# Editing a minibinder against a bacterial thiamine-binding protein domain

The target was a bacterial thiamine-binding protein domain-containing protein.

Target sequence: MLAEFSIIPIGVGSSIGDQLAIALKIVDESGMPYKVNPMGTVVEGEWDNIMNLIKQCRDEVMKKGDRVIISITIDDRKGKQNRIEEKVASVEKRIGKILKK

Starting minibinder: MSREERLLLIGEEYARAIRENKPDWRRIGRELIRGFEREGDEDLTIVAEKFLEAIEQDPAEIDYYLRKFENNFRMIMP

Predicted structure:
Amino acid sequence: MLAEFSIIPIGVGSSIGDQLAIALKIVDESGMPYKVNPMGTVVEGEWDNIMNLIKQCRDEVMKKGDRVIISITIDDRKGKQNRIEEKVASVEKRIGKILKK
Amino acid sequence: MSREERLLLIGEEYARAIRENKPDWRRIGRELIRGFEREGDEDLTIVAEKFLEAIEQDPAEIDYYLRKFENNFRMIMP
């Protein structure tokens, strides 16, 4: 299962960097394959592990603030693995797949 | 026009401007950031800054980052 999620602390001003660093540390320590960009994180794992990871990140962020926006997009395919490398593959490859349909 | 309506206009108009003139994304994106700064919205300012950083790191994914910005912006707005 592949999940893209973003965590946006609201109303924390300059502290947002520290909160995002805490969330990212939790993701890194989880041992799940992941890739980060400025707008979110892609992680590969099982449903329960991914949902617990996101909850851990939310819980830490909410210790220091009153509001967080969390967006989650899940791509769940039977029998597919190493999808982080495939998702990082160029838009060109994705366009090729779409055109063959 | 209320501050909330001005923030909504800033986010919607500048996102549309980038979509319509992608080569100019850096200049237009800086104007987006300044728009939120002038309104004193620190949360939206940070969101817009992260949006530009994402495009700068991977310009080929600009349409993807535009959609993410628009979704984040709209969720933050009341």

All structures and binding outcomes described here came from computation, and none was measured.

1. The first round combined D43V, Y64R and K68F. In the starting design, which served as the template, binder Asp43 touched target Ile10 and hydrogen-bonded to the Gly11 backbone. Binder Tyr64 hydrogen-bonded to target Glu4, while binder Lys68 formed a salt bridge with that glutamate and lay against target Met39. The variant was predicted to bind more weakly and was set aside. It could not be placed reliably on the target, possibly because several polar pairings were disturbed at once.

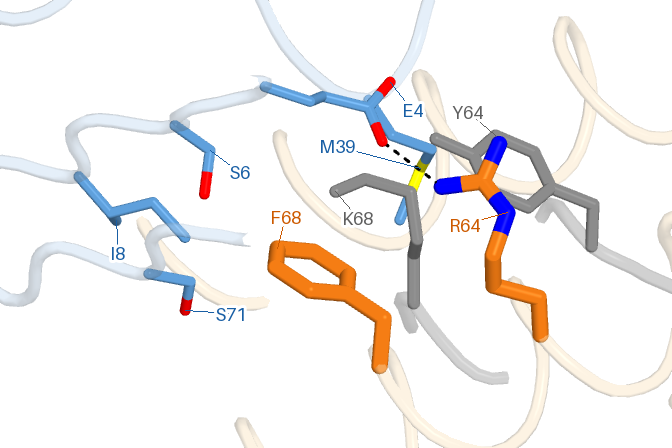
K68F and Y64R near target Glu4, Ser6 and Met39, with old side chains in gray, new ones in orange and target residues in blue. Throughout, dashed lines are the polar contacts of just the one model drawn; only those that persist from model to model count as bonds in the text.

2. E42R reversed the charge of a residue in the binder's third helix that rested against target Gly13. Predicted affinity was essentially unchanged, and the template kept its glutamate. The arginine met the same glycine, suggesting that the sign of the charge mattered little here.

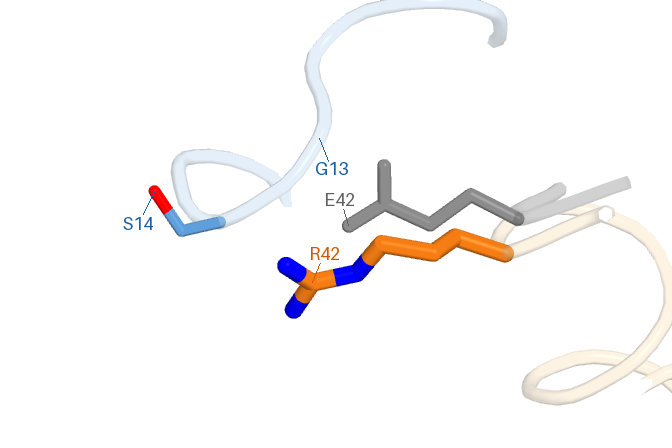
E42R beside target Gly13 and Ser14.

3. F51I and E53P altered the third helix, where binder Phe51 touched target Met39 and binder Glu53 touched target Pro38. The calculation disfavored the pair, and neither was kept. No dependable binding geometry emerged. Proline lacks the backbone NH that a helix uses for hydrogen bonding, and isoleucine offers less surface than phenylalanine, so either could have been responsible.

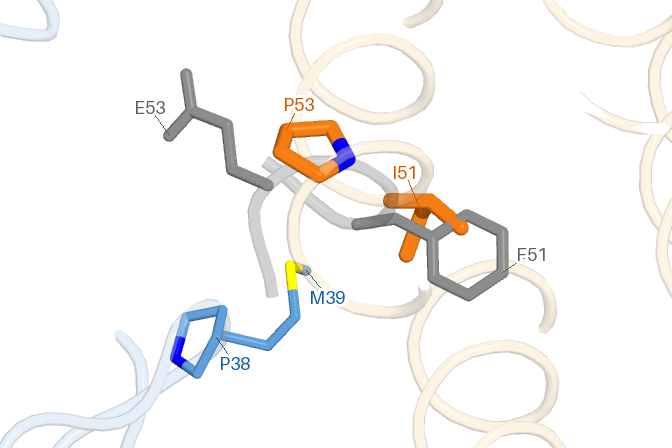
F51I and E53P with target Pro38 and Met39.

4. F51I was next paired with K68R. Both original side chains touched target Met39, and the lysine also paired with target Glu4. Predicted affinity decreased, leaving the template as it was. The modelled complex was too uncertain to show new contacts. Since arginine preserves the positive charge, the cause may have been its different shape, the missing aromatic ring, or both.

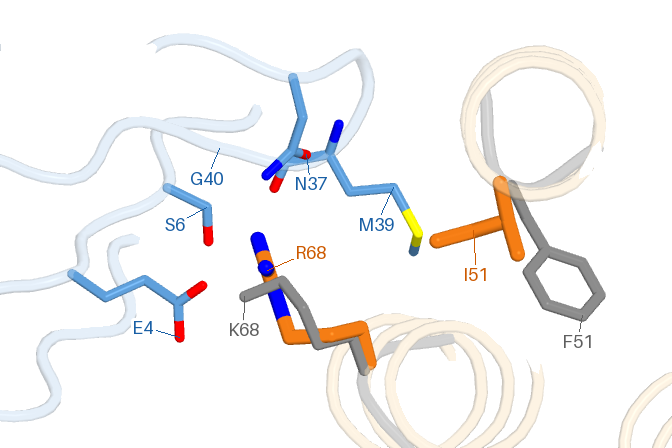
K68R and F51I, overlaid on the template's pose, near target Glu4, Ser6 and Met39.

5. D43H replaced the aspartate that met target Ile10 and Gly11, and E61I changed a binder loop residue with no consistent target contact. This variant was expected to be a weaker binder and was dropped. Its position on the target was unresolved. A small carboxylate suits hydrogen bonding to a loop backbone, and histidine may have fitted less well, although the two edits were not separated.

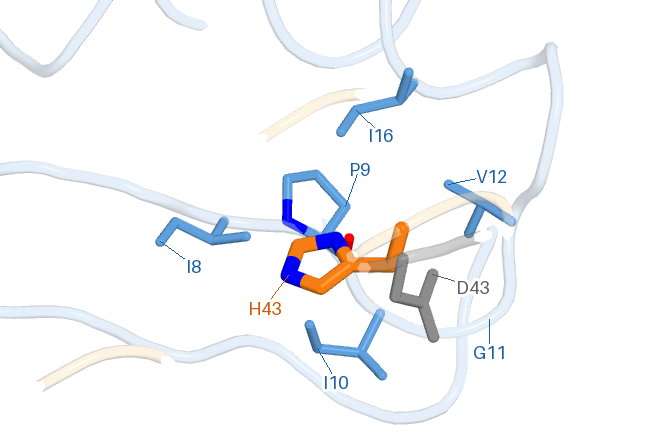
D43H, overlaid on the template's pose, near target Ile10, Gly11 and Val12.

6. M75L changed a residue in the binder's fourth helix that leaned on target Ile69 and made a backbone hydrogen bond to target Arg67. The variant was predicted to bind about as tightly as the template, so methionine stayed. Leucine preserved both interactions, as might be expected of a similarly sized nonpolar side chain on the same backbone.

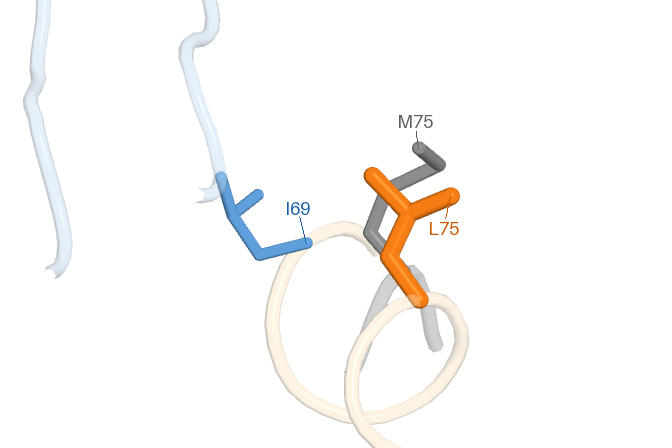
M75L next to target Ile69.

7. K68F and I76Q were made together in the fourth helix. The lysine had engaged target Glu4 and Met39, while the isoleucine lay against target Ile10 and Ile69 and made a backbone hydrogen bond to Arg67. Predicted affinity decreased sharply, and the template stood. No reliable complex was obtained. Removing a salt bridge while putting a polar amide beside two target isoleucines was a plausible cause.

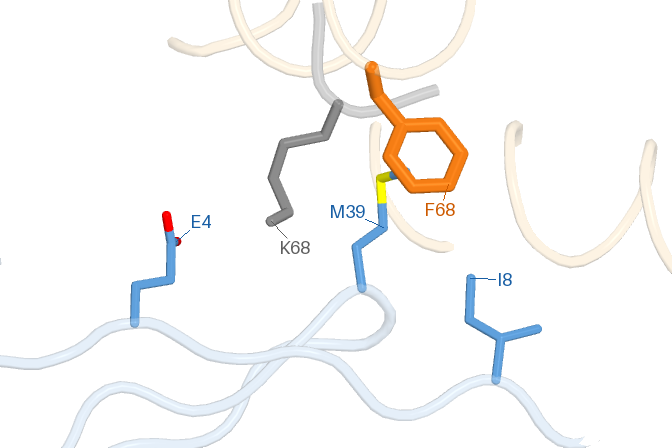
K68F, overlaid on the template's pose, with target Glu4, Ile8 and Met39.

8. This round combined K50R, Y64L and F69K. Binder Lys50 had rested on target Pro38, binder Tyr64 had hydrogen-bonded to target Glu4, and binder Phe69 had only grazed target Met39. The set was strongly disfavored by the calculation and discarded. Its contacts could not be assigned with confidence. Leucine cannot supply the tyrosine's side-chain hydrogen bond, and exchanging phenylalanine for a charged residue may also have disturbed the binder's own packing.

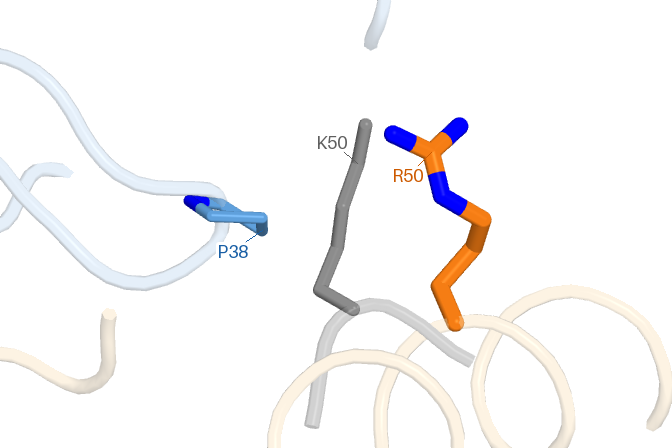
K50R, overlaid on the template's pose, beside target Pro38.

9. I46W enlarged a third-helix residue that touched target Ile16. The variant was predicted to bind much more tightly and became the template. Binder Trp46 kept that contact and also reached target Ile8 and Leu20, while binder Glu42 drew back from target Gly13. The broad indole ring probably covered a hydrophobic patch, spanning a target strand and helix, that isoleucine was too small to fill.

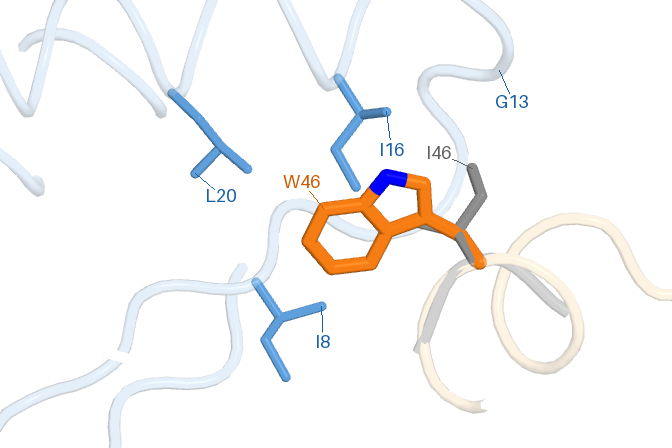
I46W among target Ile8, Gly13, Ile16 and Leu20.

10. K50A and E61D shortened two binder side chains: the lysine lying on target Pro38 and the loop glutamate that lacked a steady partner. The result was expected to be a weaker binder than the new template and was not retained. Binder Ala50 only brushed target Pro38 and Met39, and binder Asp61 scarcely reached target Glu92 and Ile95. Lysine's methylene groups may have supplied useful packing against the proline, though the loop edit could also have contributed.

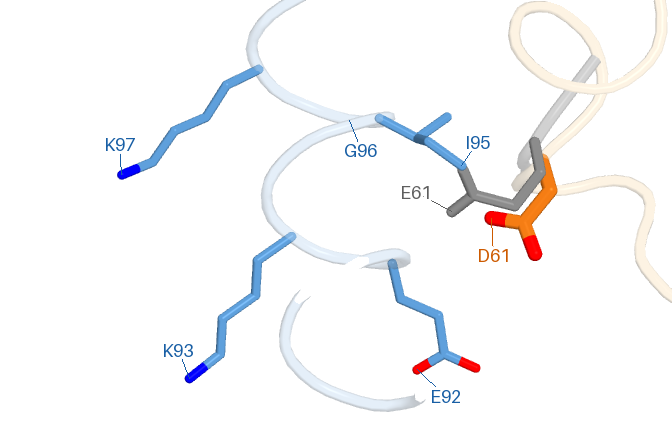
E61D near target Glu92, Lys93 and Ile95.

11. K68Q removed the charge from a lysine that, in this template, hydrogen-bonded to target Ser6 and lay against target Met39. Predicted affinity decreased, so lysine remained. Glutamine kept the methionine contact but lost the hydrogen bond. Lysine's reach and positive charge probably suited this polar part of the target's strand, with target Glu4 nearby.

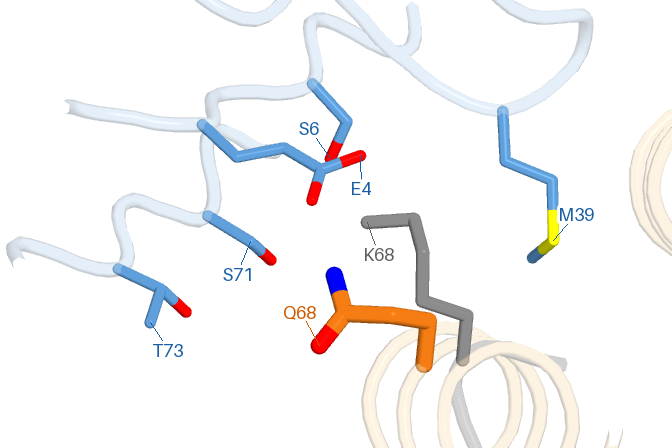
K68Q with target Glu4, Ser6 and Met39.

12. E42F, V47L and N72D came together. Binder Glu42 by now made only a glancing contact with target Gly13, whereas binder Val47 and Asn72 both touched target Ile8. The calculation favored the combination, and all three edits entered the template. Binder Phe42 settled against the glycine and Asp72 retained the isoleucine contact, but binder Leu47 merely skimmed target Ile8 and Met39. Glycine leaves its backbone exposed to a flat ring, which might explain the gain, but no edit was tested alone.

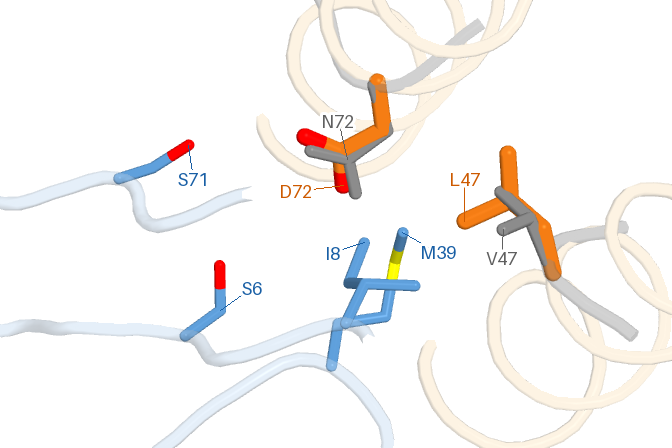
N72D and V47L near target Ser6, Ile8, Met39 and Ser71.

13. F51Y added a hydroxyl to the ring touching target Met39, and D72T replaced the aspartate touching target Ile8. The variant was predicted to bind much more weakly and was rejected. The binder shifted on the target: its Tyr51 still met the methionine, but its Thr72 lay against target Ile69. Binder Lys50 moved from target Pro38 to Met39, with which binder Ala54 and Tyr65 lost contact. A hydroxyl in nonpolar surroundings or a β-branched residue in the helix might have prompted the rearrangement.

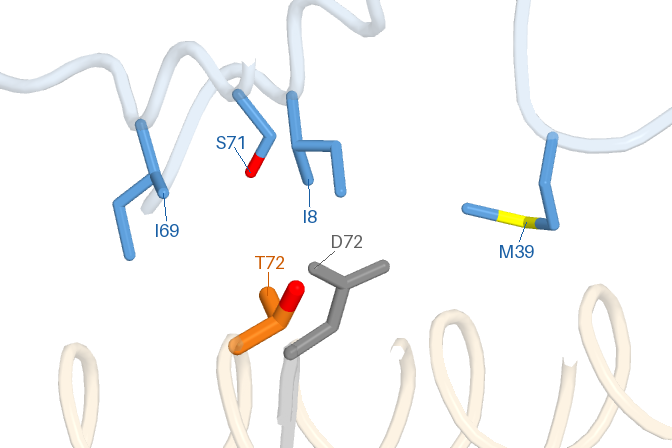
D72T with target Ile8, Met39, Ile69 and Ser71.

14. W46I, K50F and A54I all fell in the third helix. The tryptophan had covered target Ile8, Ile16 and Leu20, the lysine had touched target Pro38, and the alanine had sat against target Pro38 and Met39. Predicted affinity decreased greatly, and the template was kept. No trustworthy arrangement of the complex was found. Undoing the edit of round 9 probably accounted for some of the loss, and the two bulkier residues may have crowded the target loop.

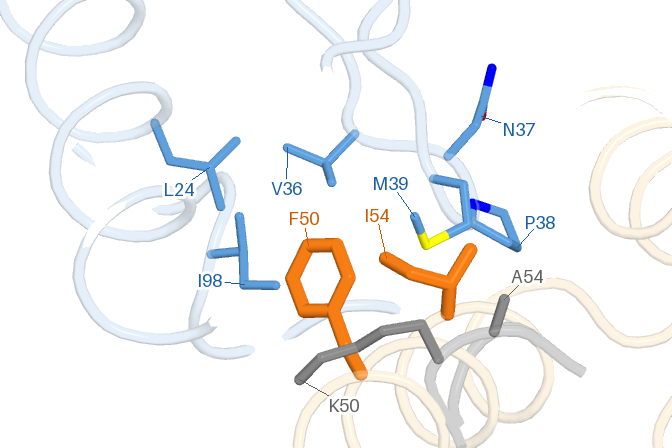
A54I and K50F near target Asn37, Pro38 and Met39.

15. D72L, M75F and I76M changed the end of the fourth helix. The aspartate had touched target Ile8, the methionine target Ile69, and the isoleucine target Ile10 and Ile69; the latter two binder residues also made backbone hydrogen bonds to target Arg67. The trio was disfavored by the calculation and not carried forward. The packing contacts persisted, and binder Met76 additionally reached target Ile8, but it lost its hydrogen bond. Extra nonpolar contact may not have compensated for that loss.

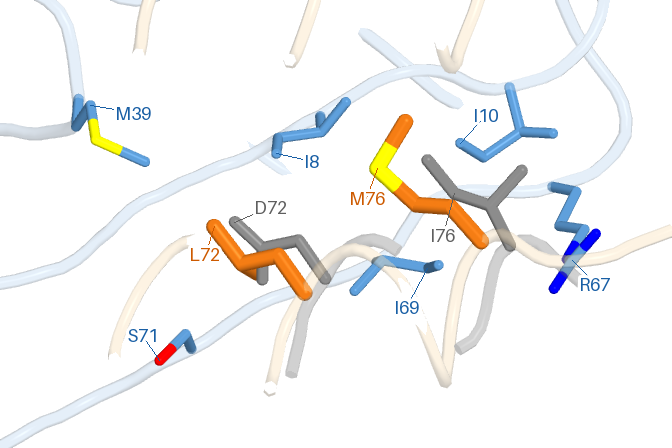
I76M and D72L among target Ile8, Ile10, Arg67 and Ile69.

16. E4R changed the binder's own Glu4, in its first helix, and P78Q replaced its C-terminal proline. Neither residue had consistently touched the target. Predicted affinity increased, and both edits were adopted. Binder Arg4 still had no steady target partner, and binder Gln78 only grazed target Arg67, so the contacts did not explain the improvement.

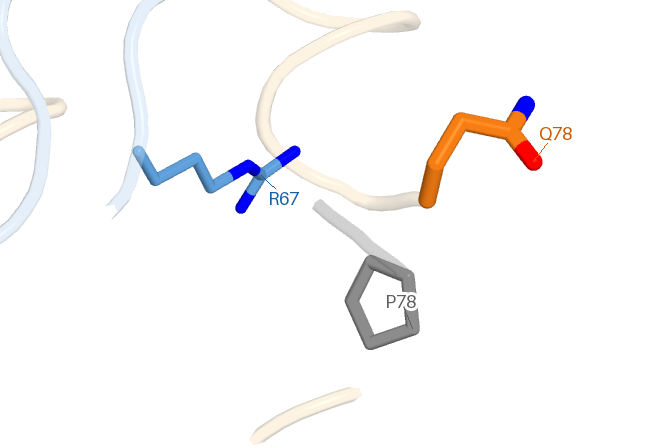
P78Q beside target Arg67.

The variant from round 16 ranked best overall. It carried E4R, E42F, I46W, V47L, N72D and P78Q, had a confidently modelled interface, and was predicted to bind much more tightly than the starting design.

Final sequence: MSRRERLLLIGEEYARAIRENKPDWRRIGRELIRGFEREGDFDLTWLAEKFLEAIEQDPAEIDYYLRKFENDFRMIMQ

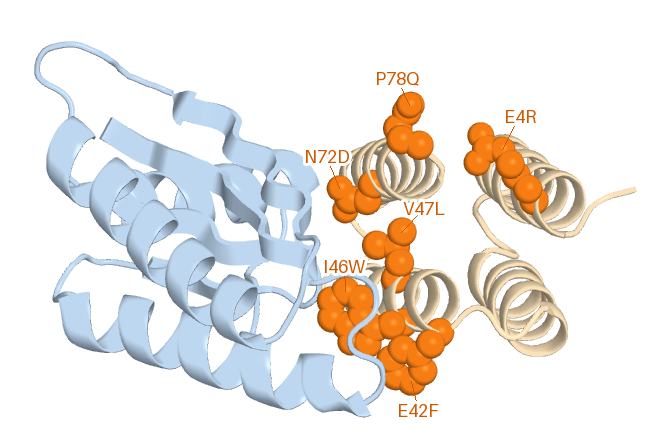
The final complex, with the target in pale blue, the binder in pale orange and side chains that differ from the start as orange spheres.

The predictions favored a binder whose third and fourth helices covered the target's nonpolar surface while preserving several polar pairings. The clearest preference was for a large aromatic side chain at binder position 46, where tryptophan spanned target Ile8, Ile16 and Leu20. Nearby, binder Phe42 lay over target Gly13, Ser14 and Ile16, although its benefit was never separated from that of Leu47 and Asp72. The target's Pro38–Met39 loop was surrounded by the binder's long Lys50, small Ala54 and aromatic Phe51 and Tyr65. Nonpolar residues at binder positions 75 and 76 covered target Ile69 and Ile10, with methionine and leucine serving about equally at 75.

The favored polar contacts joined binder Asp43 to the target Gly11 backbone, binder Tyr64 to target Glu4, binder Lys68 to target Ser6, and the end of the fourth helix to target Arg67. In the final model, binder Glu61 also formed a salt bridge with target Arg94. The calculations argued directly against glutamine at binder position 68. With less certainty, because the edits came in groups, they argued against replacing binder Asp43, Lys50, Phe51, Tyr64 or Ile76, enlarging Ala54, or putting proline into the third helix.